The target is a DUF1905 domain-containing protein from Rhizobiaceae, possibly just one domain of it.

Target sequence: MSATGQVIRFEAEVIRFDGAGGWHAVFLPDDAASEARFFGRPNALGSIAVIVDVNTSSARTSLFPDKQRQSFLLPLNARLRKDAEITAGDRIAVVLTLID

Starting nanobody, numbered sequentially: QVQLQESGGGLVQAGGSLRLSCAASGHTDDTFAMGWFRQAPGKEREFVGAIRLYGDITSYADSVKDRFTISRDNAKNTVYLEMNNLKPEDTAVYYCAADEDFASSGRSPSDYDYWGQGTQVTVSS

The predicted pose of the binder on its target:
Amino acid sequence: MSATGQVIRFEAEVIRFDGAGGWHAVFLPDDAASEARFFGRPNALGSIAVIVDVNTSSARTSLFPDKQRQSFLLPLNARLRKDAEITAGDRIAVVLTLID
Amino acid sequence: QVQLQESGGGLVQAGGSLRLSCAASGHTDDTFAMGWFRQAPGKEREFVGAIRLYGDITSYADSVKDRFTISRDNAKNTVYLEMNNLKPEDTAVYYCAADEDFASSGRSPSDYDYWGQGTQVTVSS
């Protein structure tokens, strides 16, 4: 078995944001956010690359830091939402794999 | 599915200012960052700056830092490049780019999925 980056598991509610052209996203709960801060490697724009798994669907995406909430926003792109049958208000189980 | 249109280019004297606009249309729901690049004759396309739309976090090339500012309209579909204290070496075609797949650094052209056709900026001595 090949080792990959750190894995972070949590549940969160899907929210629609106005400020990103109608993005759908979740915020990481405190424990997951702490793991992401400790193990994550932010790029020049402060984002941390991850692979997200929800239900049986997977996508490459990034965690965006949110200093106001001392957490990260995890955007859910249109393809992932369609494949995983996700809508705003759903509570979802998320598995993140941090990418080195 | 995203279309980008730059505007605001032109001829300006050294030391002057110019503001470029990049209007995005189409399916912009998954646009997470917008970048500005430029290409002078005989040179490779080079990074100028980028903005991450969540939180309006910006990053700039060293050569333009403190002279150029990236911002966006509250309407969320237009990004600006305000260029101050322009120099002849800033002469180039300026391109706007959009990232839907989360650029690793946002500084490479390969990090961006959609591109505008470019707008010419010419800075005279």
């Amino acid at each position: 078995m090949s080792a990959t980056g750190q894995v972070i598991r949590f549940e969160a509610e899907v929210i629609r944001f106005d400020g990103a052209g109608g993005w759908h996203a979740v915020f990481l709960p405190d424990d997951a956010a702490s793991e992401a801060r400790f193990f994550g490697r932010p790029n020049a724009l402060g984002s941390i690359a991850v692979i997200v798994d929800v239900n049986t669907s997977s996508a490459r995406t990034s965690l965006f830091p949110d200093k106001q909430r001392q957490s990260f926003l995890l955007p859910l792109n249109a393809r992932l939402r369609k494949d995983a049958e996700i809508t705003a208000g759903d509570r979802i189980a998320v598995v993140l794999t941090l990418i080195d | 599915q995203v279309q980008l249109q730059e505007s605001g280019g032109g001829l300006v004297q050294a030391g002057g200012s110019l503001r470029l606009s990049c209007a995005a249309s189409g399916h912009t729901d998954d646009t997470f960052a917008m970048g500005w690049f430029r290409q002078a004759p005989g040179k490779e396309r080079e990074f100028v700056g980028a903005i991450r739309l969540y939180g309006d976090i910006t990053s700039y090339a060293d050569s333009v830092k403190d002279r150029f500012t990236i911002s966006r309209d509250n309407a969320k579909n237009t990004v600006y490049l305000e260029m101050n204290n322009l120099k002849p070496e800033d002469t180039a075609v300026y391109y706007c780019a959009a990232d839907e797949d989360f650029a690793s650094s946002g500084r490479s052209p390969s990090d961006y999925d959609y591109w505008g056709q470019g707008t010419q900026v010419t800075v005279s001595s």

All structures and effects reported here come from computational prediction, not measurement.

Trial 1 combines R52I and F102Y. Binder Arg52 lies against target Leu45 and Phe64 and hydrogen-bonds to the Leu45 backbone, while CDR3 Phe102 rests on target Thr61 and Ser62. Predicted affinity falls. The complex cannot be placed reliably, and neither mutation can be blamed individually.

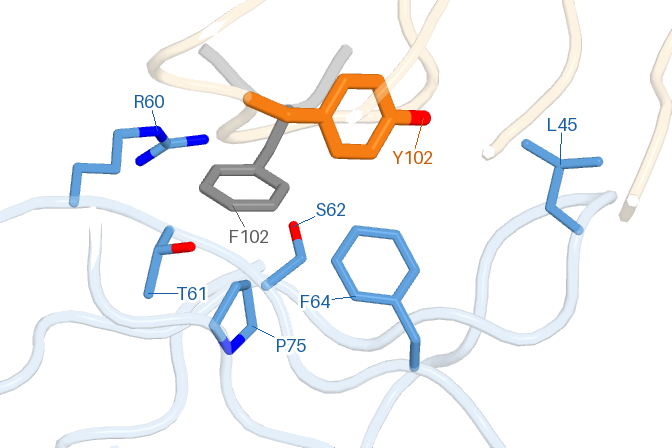
F102Y near target Thr61 and Ser62, with the old side chain gray, the new one orange and target residues blue. Here and below, any dashes link polar atoms that lie close in one sampled model; the description keeps to bonds found in a majority of the models.

Trial 2 pairs D30P with Y54N. CDR1 Asp30 touches target Asn77 and hydrogen-bonds to the Ala78 backbone. CDR2 Tyr54 sits among target Phe17, Trp23, Phe64, Asp66 and Leu73, hydrogen-bonding to Asp66. The pair is predicted to be harmful. No dependable pose emerges, plausibly because both a polar anchor and a well-surrounded ring are removed.

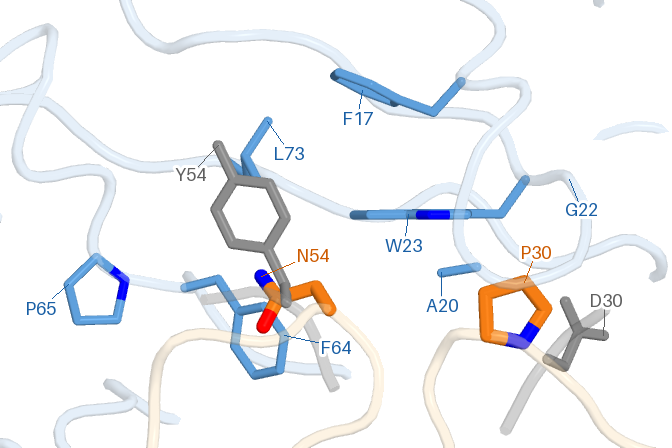
Y54N and D30P, with target Phe17, Trp23, Phe64 and Leu73.

Trial 3 makes F32Y and F102Y. CDR1 Phe32 contacts target Trp23, Phe64 and Pro75, and Phe102 contacts target Thr61 and Ser62. Predicted affinity rises, and this becomes the parent. Tyr32 keeps the same neighbors, and Tyr102 forms a backbone hydrogen bond with Ser62. Tyrosine probably preserves ring packing while adding a polar edge, though the credit cannot be divided.

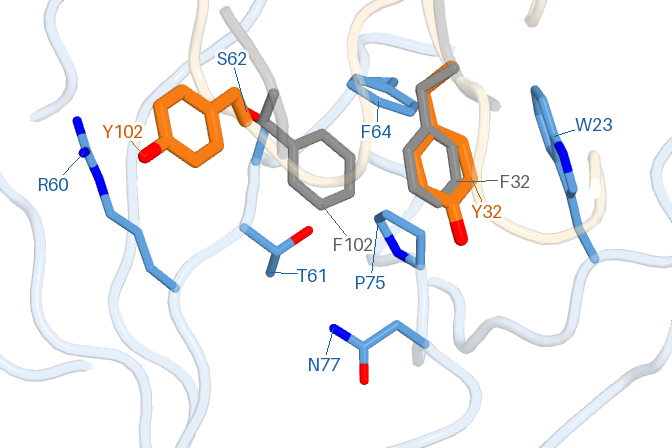
F32Y and F102Y, with target Trp23, Ser62, Phe64 and Pro75.

Trial 4 is Y32W, at the ring nestled against target Trp23, Phe64 and Pro75. Predicted affinity falls sharply. The binding arrangement becomes uncertain, suggesting that tryptophan is too bulky for this space.

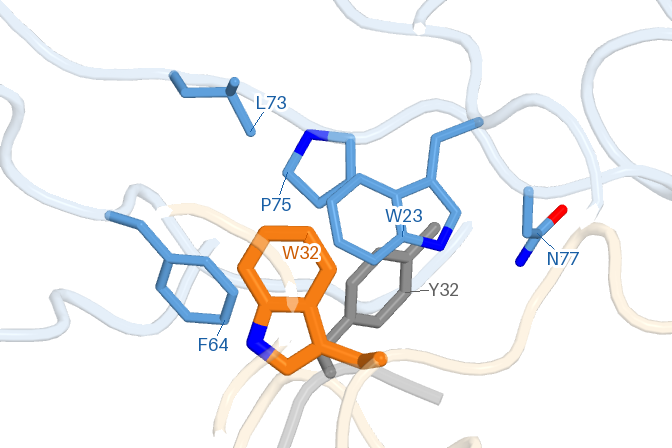
Y32W, with target Trp23, Phe64 and Pro75.

Trial 5 is A33I, at a CDR1 alanine that only grazes target Leu45. The mutation is predicted to be very harmful. There is no reliable pose to inspect, but isoleucine may crowd binder Arg52, which also reaches Leu45.

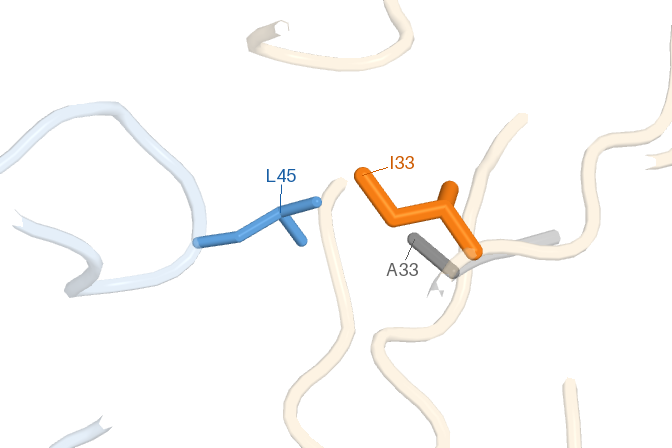
A33I beside target Leu45.

Trial 6 combines A33I with R52I. Ala33 skims target Leu45, and Arg52 contacts target Leu45, Phe64 and Pro65, hydrogen-bonding to the Leu45 backbone. The combination is predicted to be helpful and becomes the parent. Both isoleucines settle against Leu45 and Phe64. Binder Ile57 gains target Pro65 and Lys67, and binder Ser59 gains Leu45, although Asp29 loses its backbone hydrogen bond with target Trp23 and Tyr54 leaves Phe64. Since A33I failed alone, shortening residue 52 likely makes room for a shared hydrophobic surface.

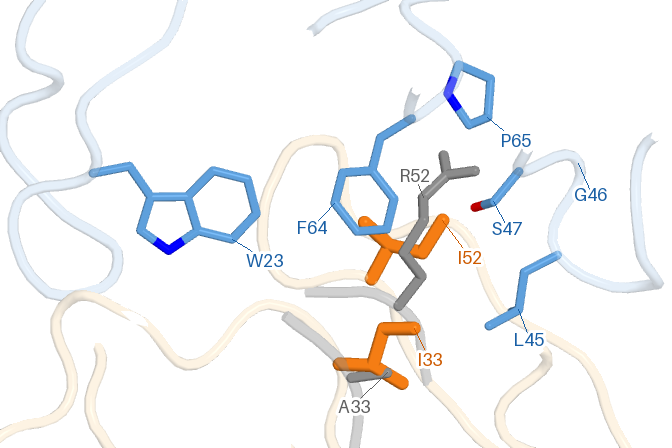
R52I and A33I, with target Leu45, Phe64 and Pro65.

Trial 7 makes T31I and Y102F. CDR1 Thr31 has a backbone hydrogen bond with target Trp23, and Tyr102 now leans on target Thr61. Predicted affinity falls steeply. Ile31 keeps its bond, and Phe102 spreads across target Trp23, Thr61, Phe64, Pro75 and Asn77, with backbone hydrogen bonding to Ser62. However, binder Ile33, Ile57 and Ser105 lose target Phe64, Lys67 and Asn43, respectively. The repositioned ring may unsettle the rest of the interface.

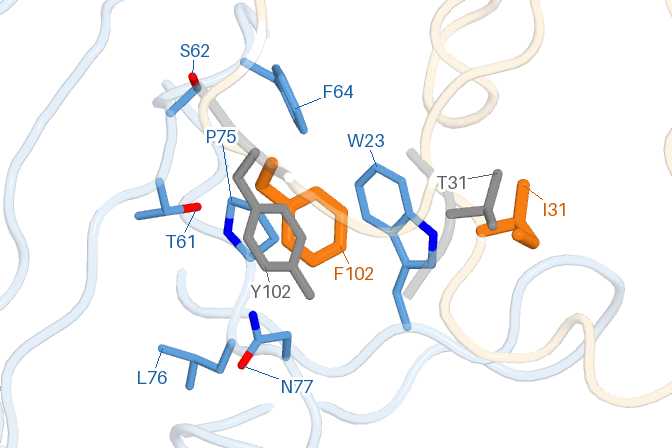
Y102F and T31I, with target Trp23, Ser62, Phe64 and Pro75.

Trial 8 is S105P, at a CDR3 serine resting on target Asn43. A large fall in predicted affinity follows. Pro105 only brushes Asn43 and Leu45, binder Ser104 loses its backbone hydrogen bond with Asn43, and Ile33 leaves Leu45. Proline's constrained backbone may reshape the loop.

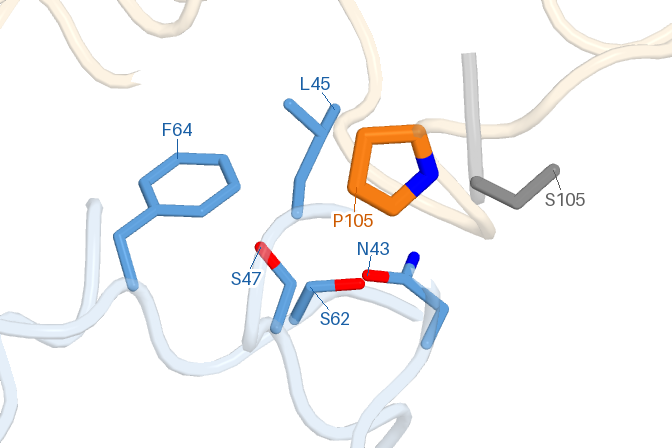
S105P, with target Asn43 and Leu45.

Trial 9 joins T31I and S105P, at the residues meeting target Trp23 and Asn43, respectively. Together they are predicted to be harmful. Ile31 retains its backbone bond, but Pro105 hardly reaches Asn43, and Ile57 loses target Lys67. New contacts from Tyr102 to target Ser62 and Phe64, and from binder Arg107 to target Ala44, apparently do not compensate.

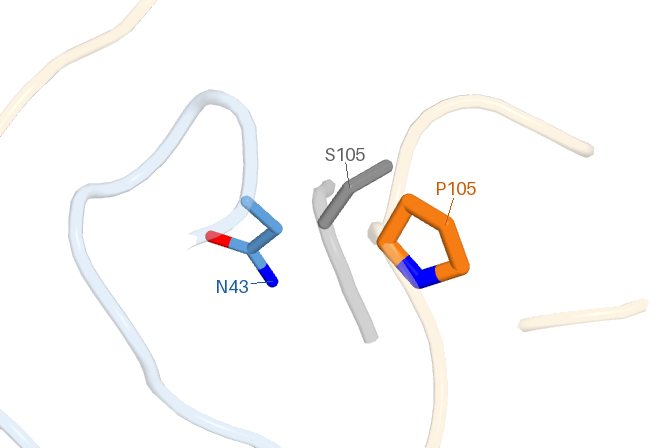
S105P beside target Asn43.

Trial 10 pairs I57S with S105P. CDR2 Ile57 lies on target Pro65 and Lys67, and Ser105 on target Asn43. Predicted affinity is essentially unchanged, and the parent stays. Ser57 only skims target Leu45 and Pro65, while Pro105 holds Asn43. Tyr54 and Ser104 lose hydrogen bonds with target Arg69 and Asn43, respectively. The contacts do not explain why proline is tolerated here.

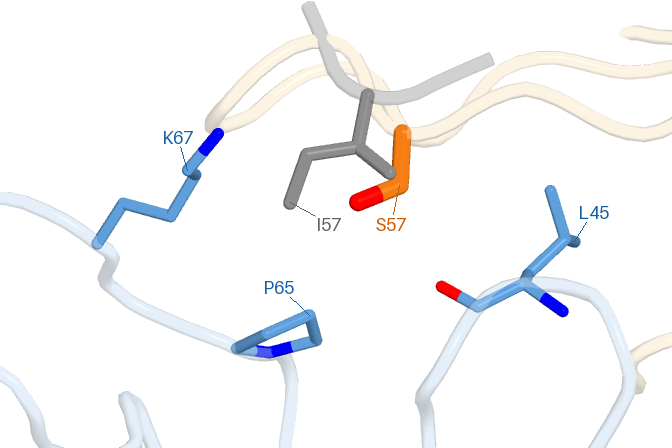
I57S, with target Leu45, Pro65 and Lys67.

Trial 11 combines D99N and S105P. CDR3 Asp99 has no persistent target contact, while Ser105 touches target Asn43. Predicted affinity falls. Asn99 makes no lasting contact either, and Pro105 stays on Asn43. Ser104 loses its bond with Asn43, but that also happened harmlessly in trial 10, so the cause is unclear.

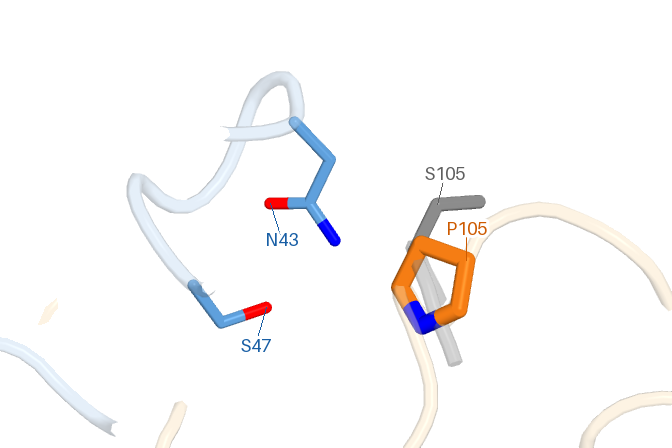
S105P, with target Asn43 and Ser47.

Trial 12 makes D30N and Y54G. Asp30 meets target Asn77 and the Ala78 backbone. Tyr54 contacts target Phe17, Trp23, Asp66 and Leu73 and hydrogen-bonds to Arg69. The pair is predicted to be severely harmful. No trustworthy pose remains. As in trial 2, the carboxylate and ring disappear together, so either or both may be needed.

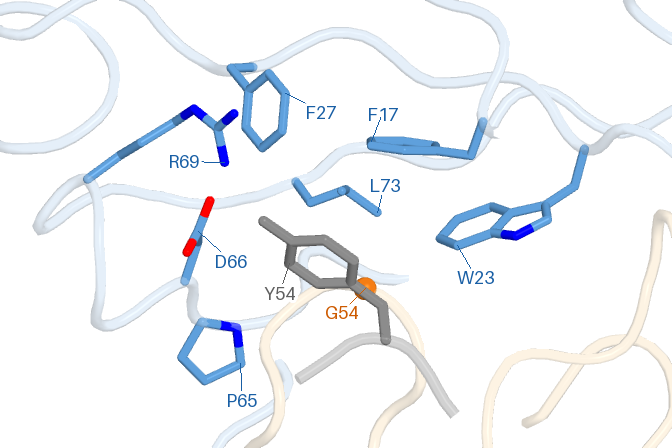
Y54G, with target Phe17, Trp23, Asp66, Arg69 and Leu73.

Trial 13 isolates T31I, at the threonine with a backbone bond to target Trp23. Predicted affinity falls. That bond survives and binder Asp101 gains a hydrogen bond to target Asn77, but Ile57 loses target Lys67 and Tyr102 loses Thr61. Isoleucine finds no new packing and may shift the binder slightly.

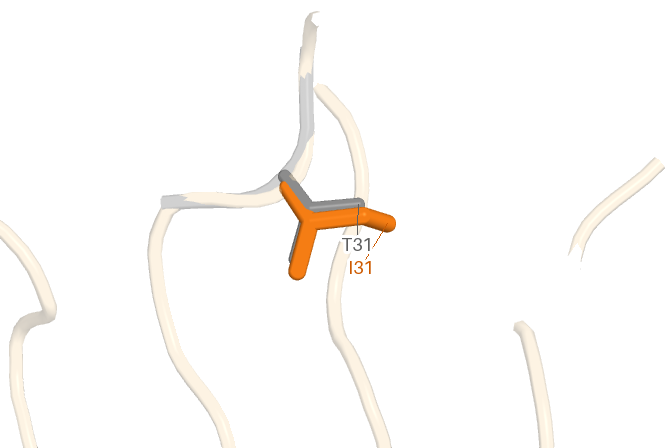
T31I, with no target residue near enough to draw.

Trial 14 combines T31I and Y32F. Thr31 bonds with target Trp23, and Tyr32 contacts target Trp23, Phe64 and Pro75. The result is a fall in predicted affinity. Those contacts persist, Phe32 adds target Leu73, and Tyr102 reaches Phe64, while Tyr54 loses its Arg69 bond and Ile57 loses Lys67. T31I alone could account for the decline.

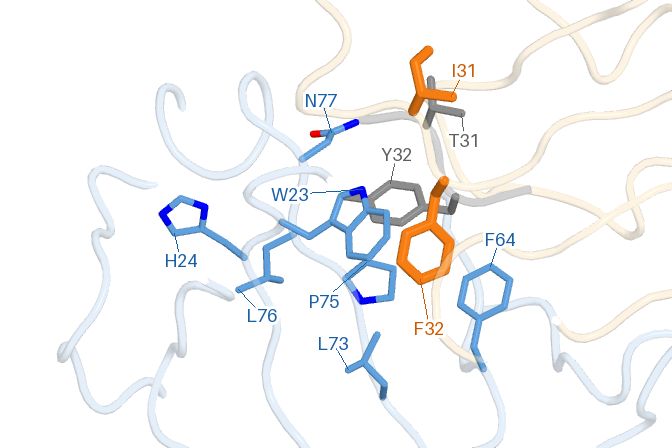
Y32F and T31I, with target Trp23, Phe64, Leu73 and Pro75.

Trial 15 is I52Y, at the CDR2 isoleucine against target Leu45 and Phe64. Predicted affinity falls a long way. Tyr52 keeps both partners, but Ile33 loses Phe64 and Ile57 loses target Lys67. Like arginine, tyrosine may be too large beside Ile33.

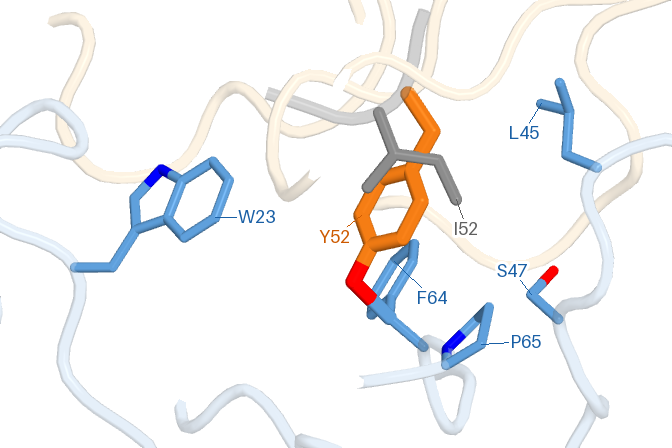
I52Y, with target Leu45 and Phe64.

Trial 16 is S105V, again at the serine on target Asn43. It is predicted to be harmful. Val105 makes only glancing contact with Asn43 and Leu45, and Ile33 loses Leu45. A small polar side chain may suit the asparagine better than a branched hydrophobic one.

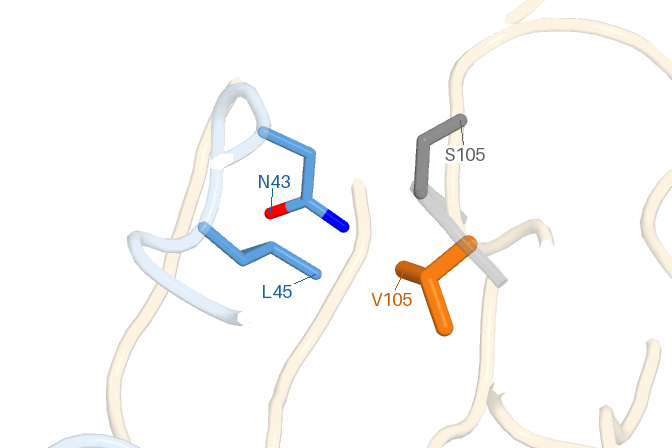
S105V, with target Asn43 and Leu45.

Trial 17 makes Y32G and S59G. Tyr32 sits against target Trp23, Phe64 and Pro75, and CDR2 Ser59 against target Ala44 and Leu45. Predicted affinity falls. Both glycines retain only faint contact, and Ile57 loses target Lys67. Tyr102 gains Trp23 and Phe64, perhaps partly filling in for the missing ring.

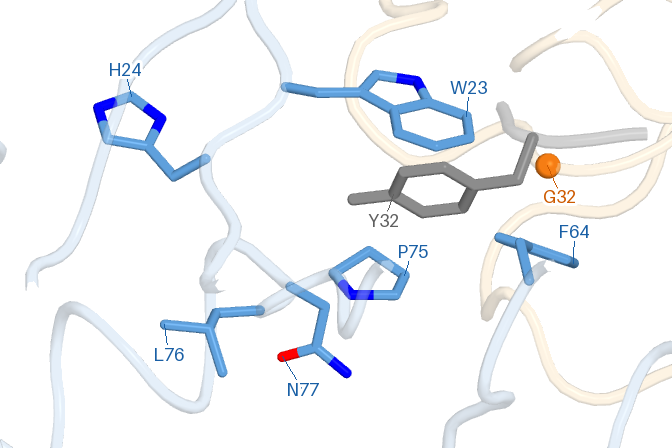
Y32G, with target Trp23, Phe64 and Pro75.

Trial 18 is D56G, at a CDR2 aspartate with no stable target contact. Predicted affinity rises, giving a new parent. Gly56 makes no stable contact either, Ile33 loses target Phe64, and Tyr54 loses its bond to target Arg69. The contacts do not explain the gain, though glycine may ease the turn in CDR2.

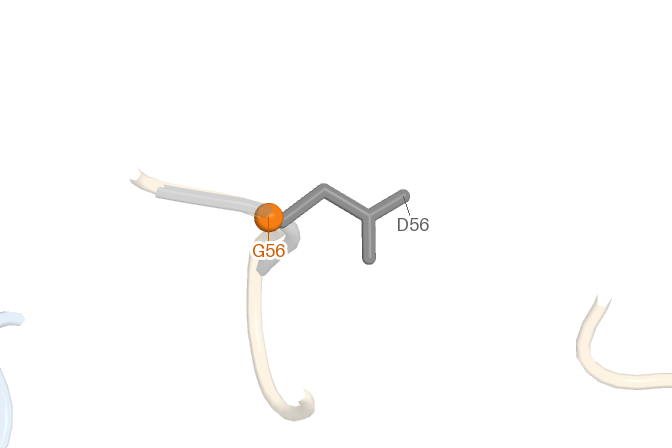
D56G, with no target residue near enough to draw.

Trial 19 applies T31I and S105P to this parent, where Thr31 meets target Trp23 and Ser105 meets target Asn43. The pair is predicted to be strongly harmful. Ile31 keeps its bond, and a backbone hydrogen bond with Asn43 passes from Ser104 to Pro105. Ile33 regains target Phe64 and binder Ala103 reaches target Arg60. These contacts leave the loss unexplained, but each mutation was unfavorable alone.

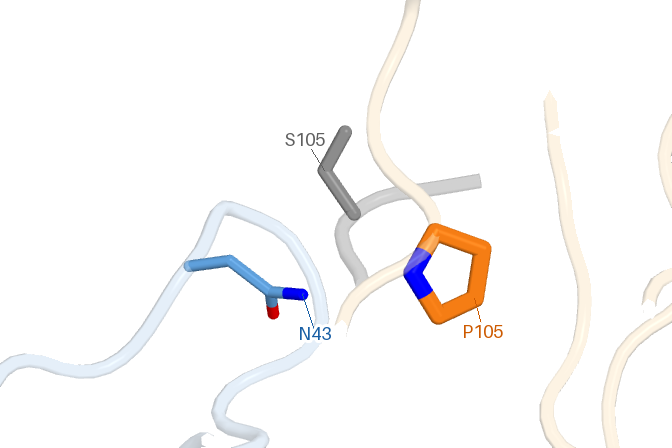
S105P beside target Asn43.

The best design comes from trial 18 and carries F32Y, A33I, R52I, D56G and F102Y. Its predicted affinity is far above that of the starting design, with moderate confidence in the modelled interface.

Final sequence: QVQLQESGGGLVQAGGSLRLSCAASGHTDDTYIMGWFRQAPGKEREFVGAIILYGGITSYADSVKDRFTISRDNAKNTVYLEMNNLKPEDTAVYYCAADEDYASSGRSPSDYDYWGQGTQVTVSS

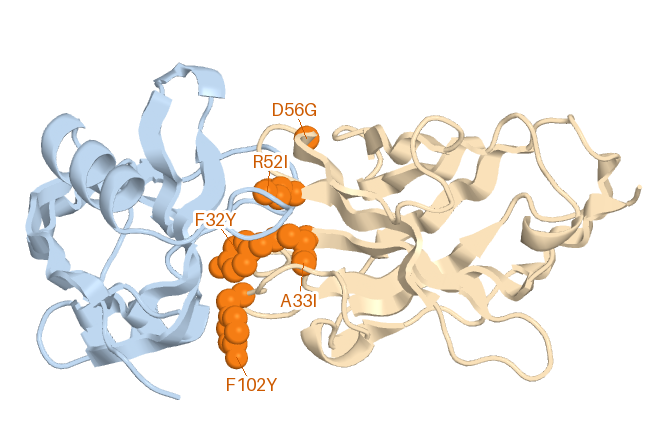
The final complex, with the target pale blue, the binder pale orange and mutated side chains as orange spheres.

The predictions favor a binder that covers the target's hydrophobic patch with side chains of matching size. Position 32 suits a single aromatic ring against target Trp23, Phe64 and Pro75. Target Leu45 and Phe64 suit the Ile33 and Ile52 pair, introduced together. Tyr54, against target Phe17, Trp23, Asp66 and Leu73, and Asp30, at target Asn77 and Ala78, are best retained, although they were only changed jointly.

Around this core, the predictions favor Thr31, Gly56, Tyr102 along target Arg60 and Thr61, and small polar Ser105 at target Asn43. The final model also has a salt bridge from binder Asp101 to target Arg79, and backbone hydrogen bonds from Ala103 and Ser104 to target Ser62 and Asn43, though these binder residues were never varied. The predictions argue against tryptophan at 32, arginine or tyrosine at 52 beside Ile33, isoleucine at 31, and valine or, in most combinations, proline at 105.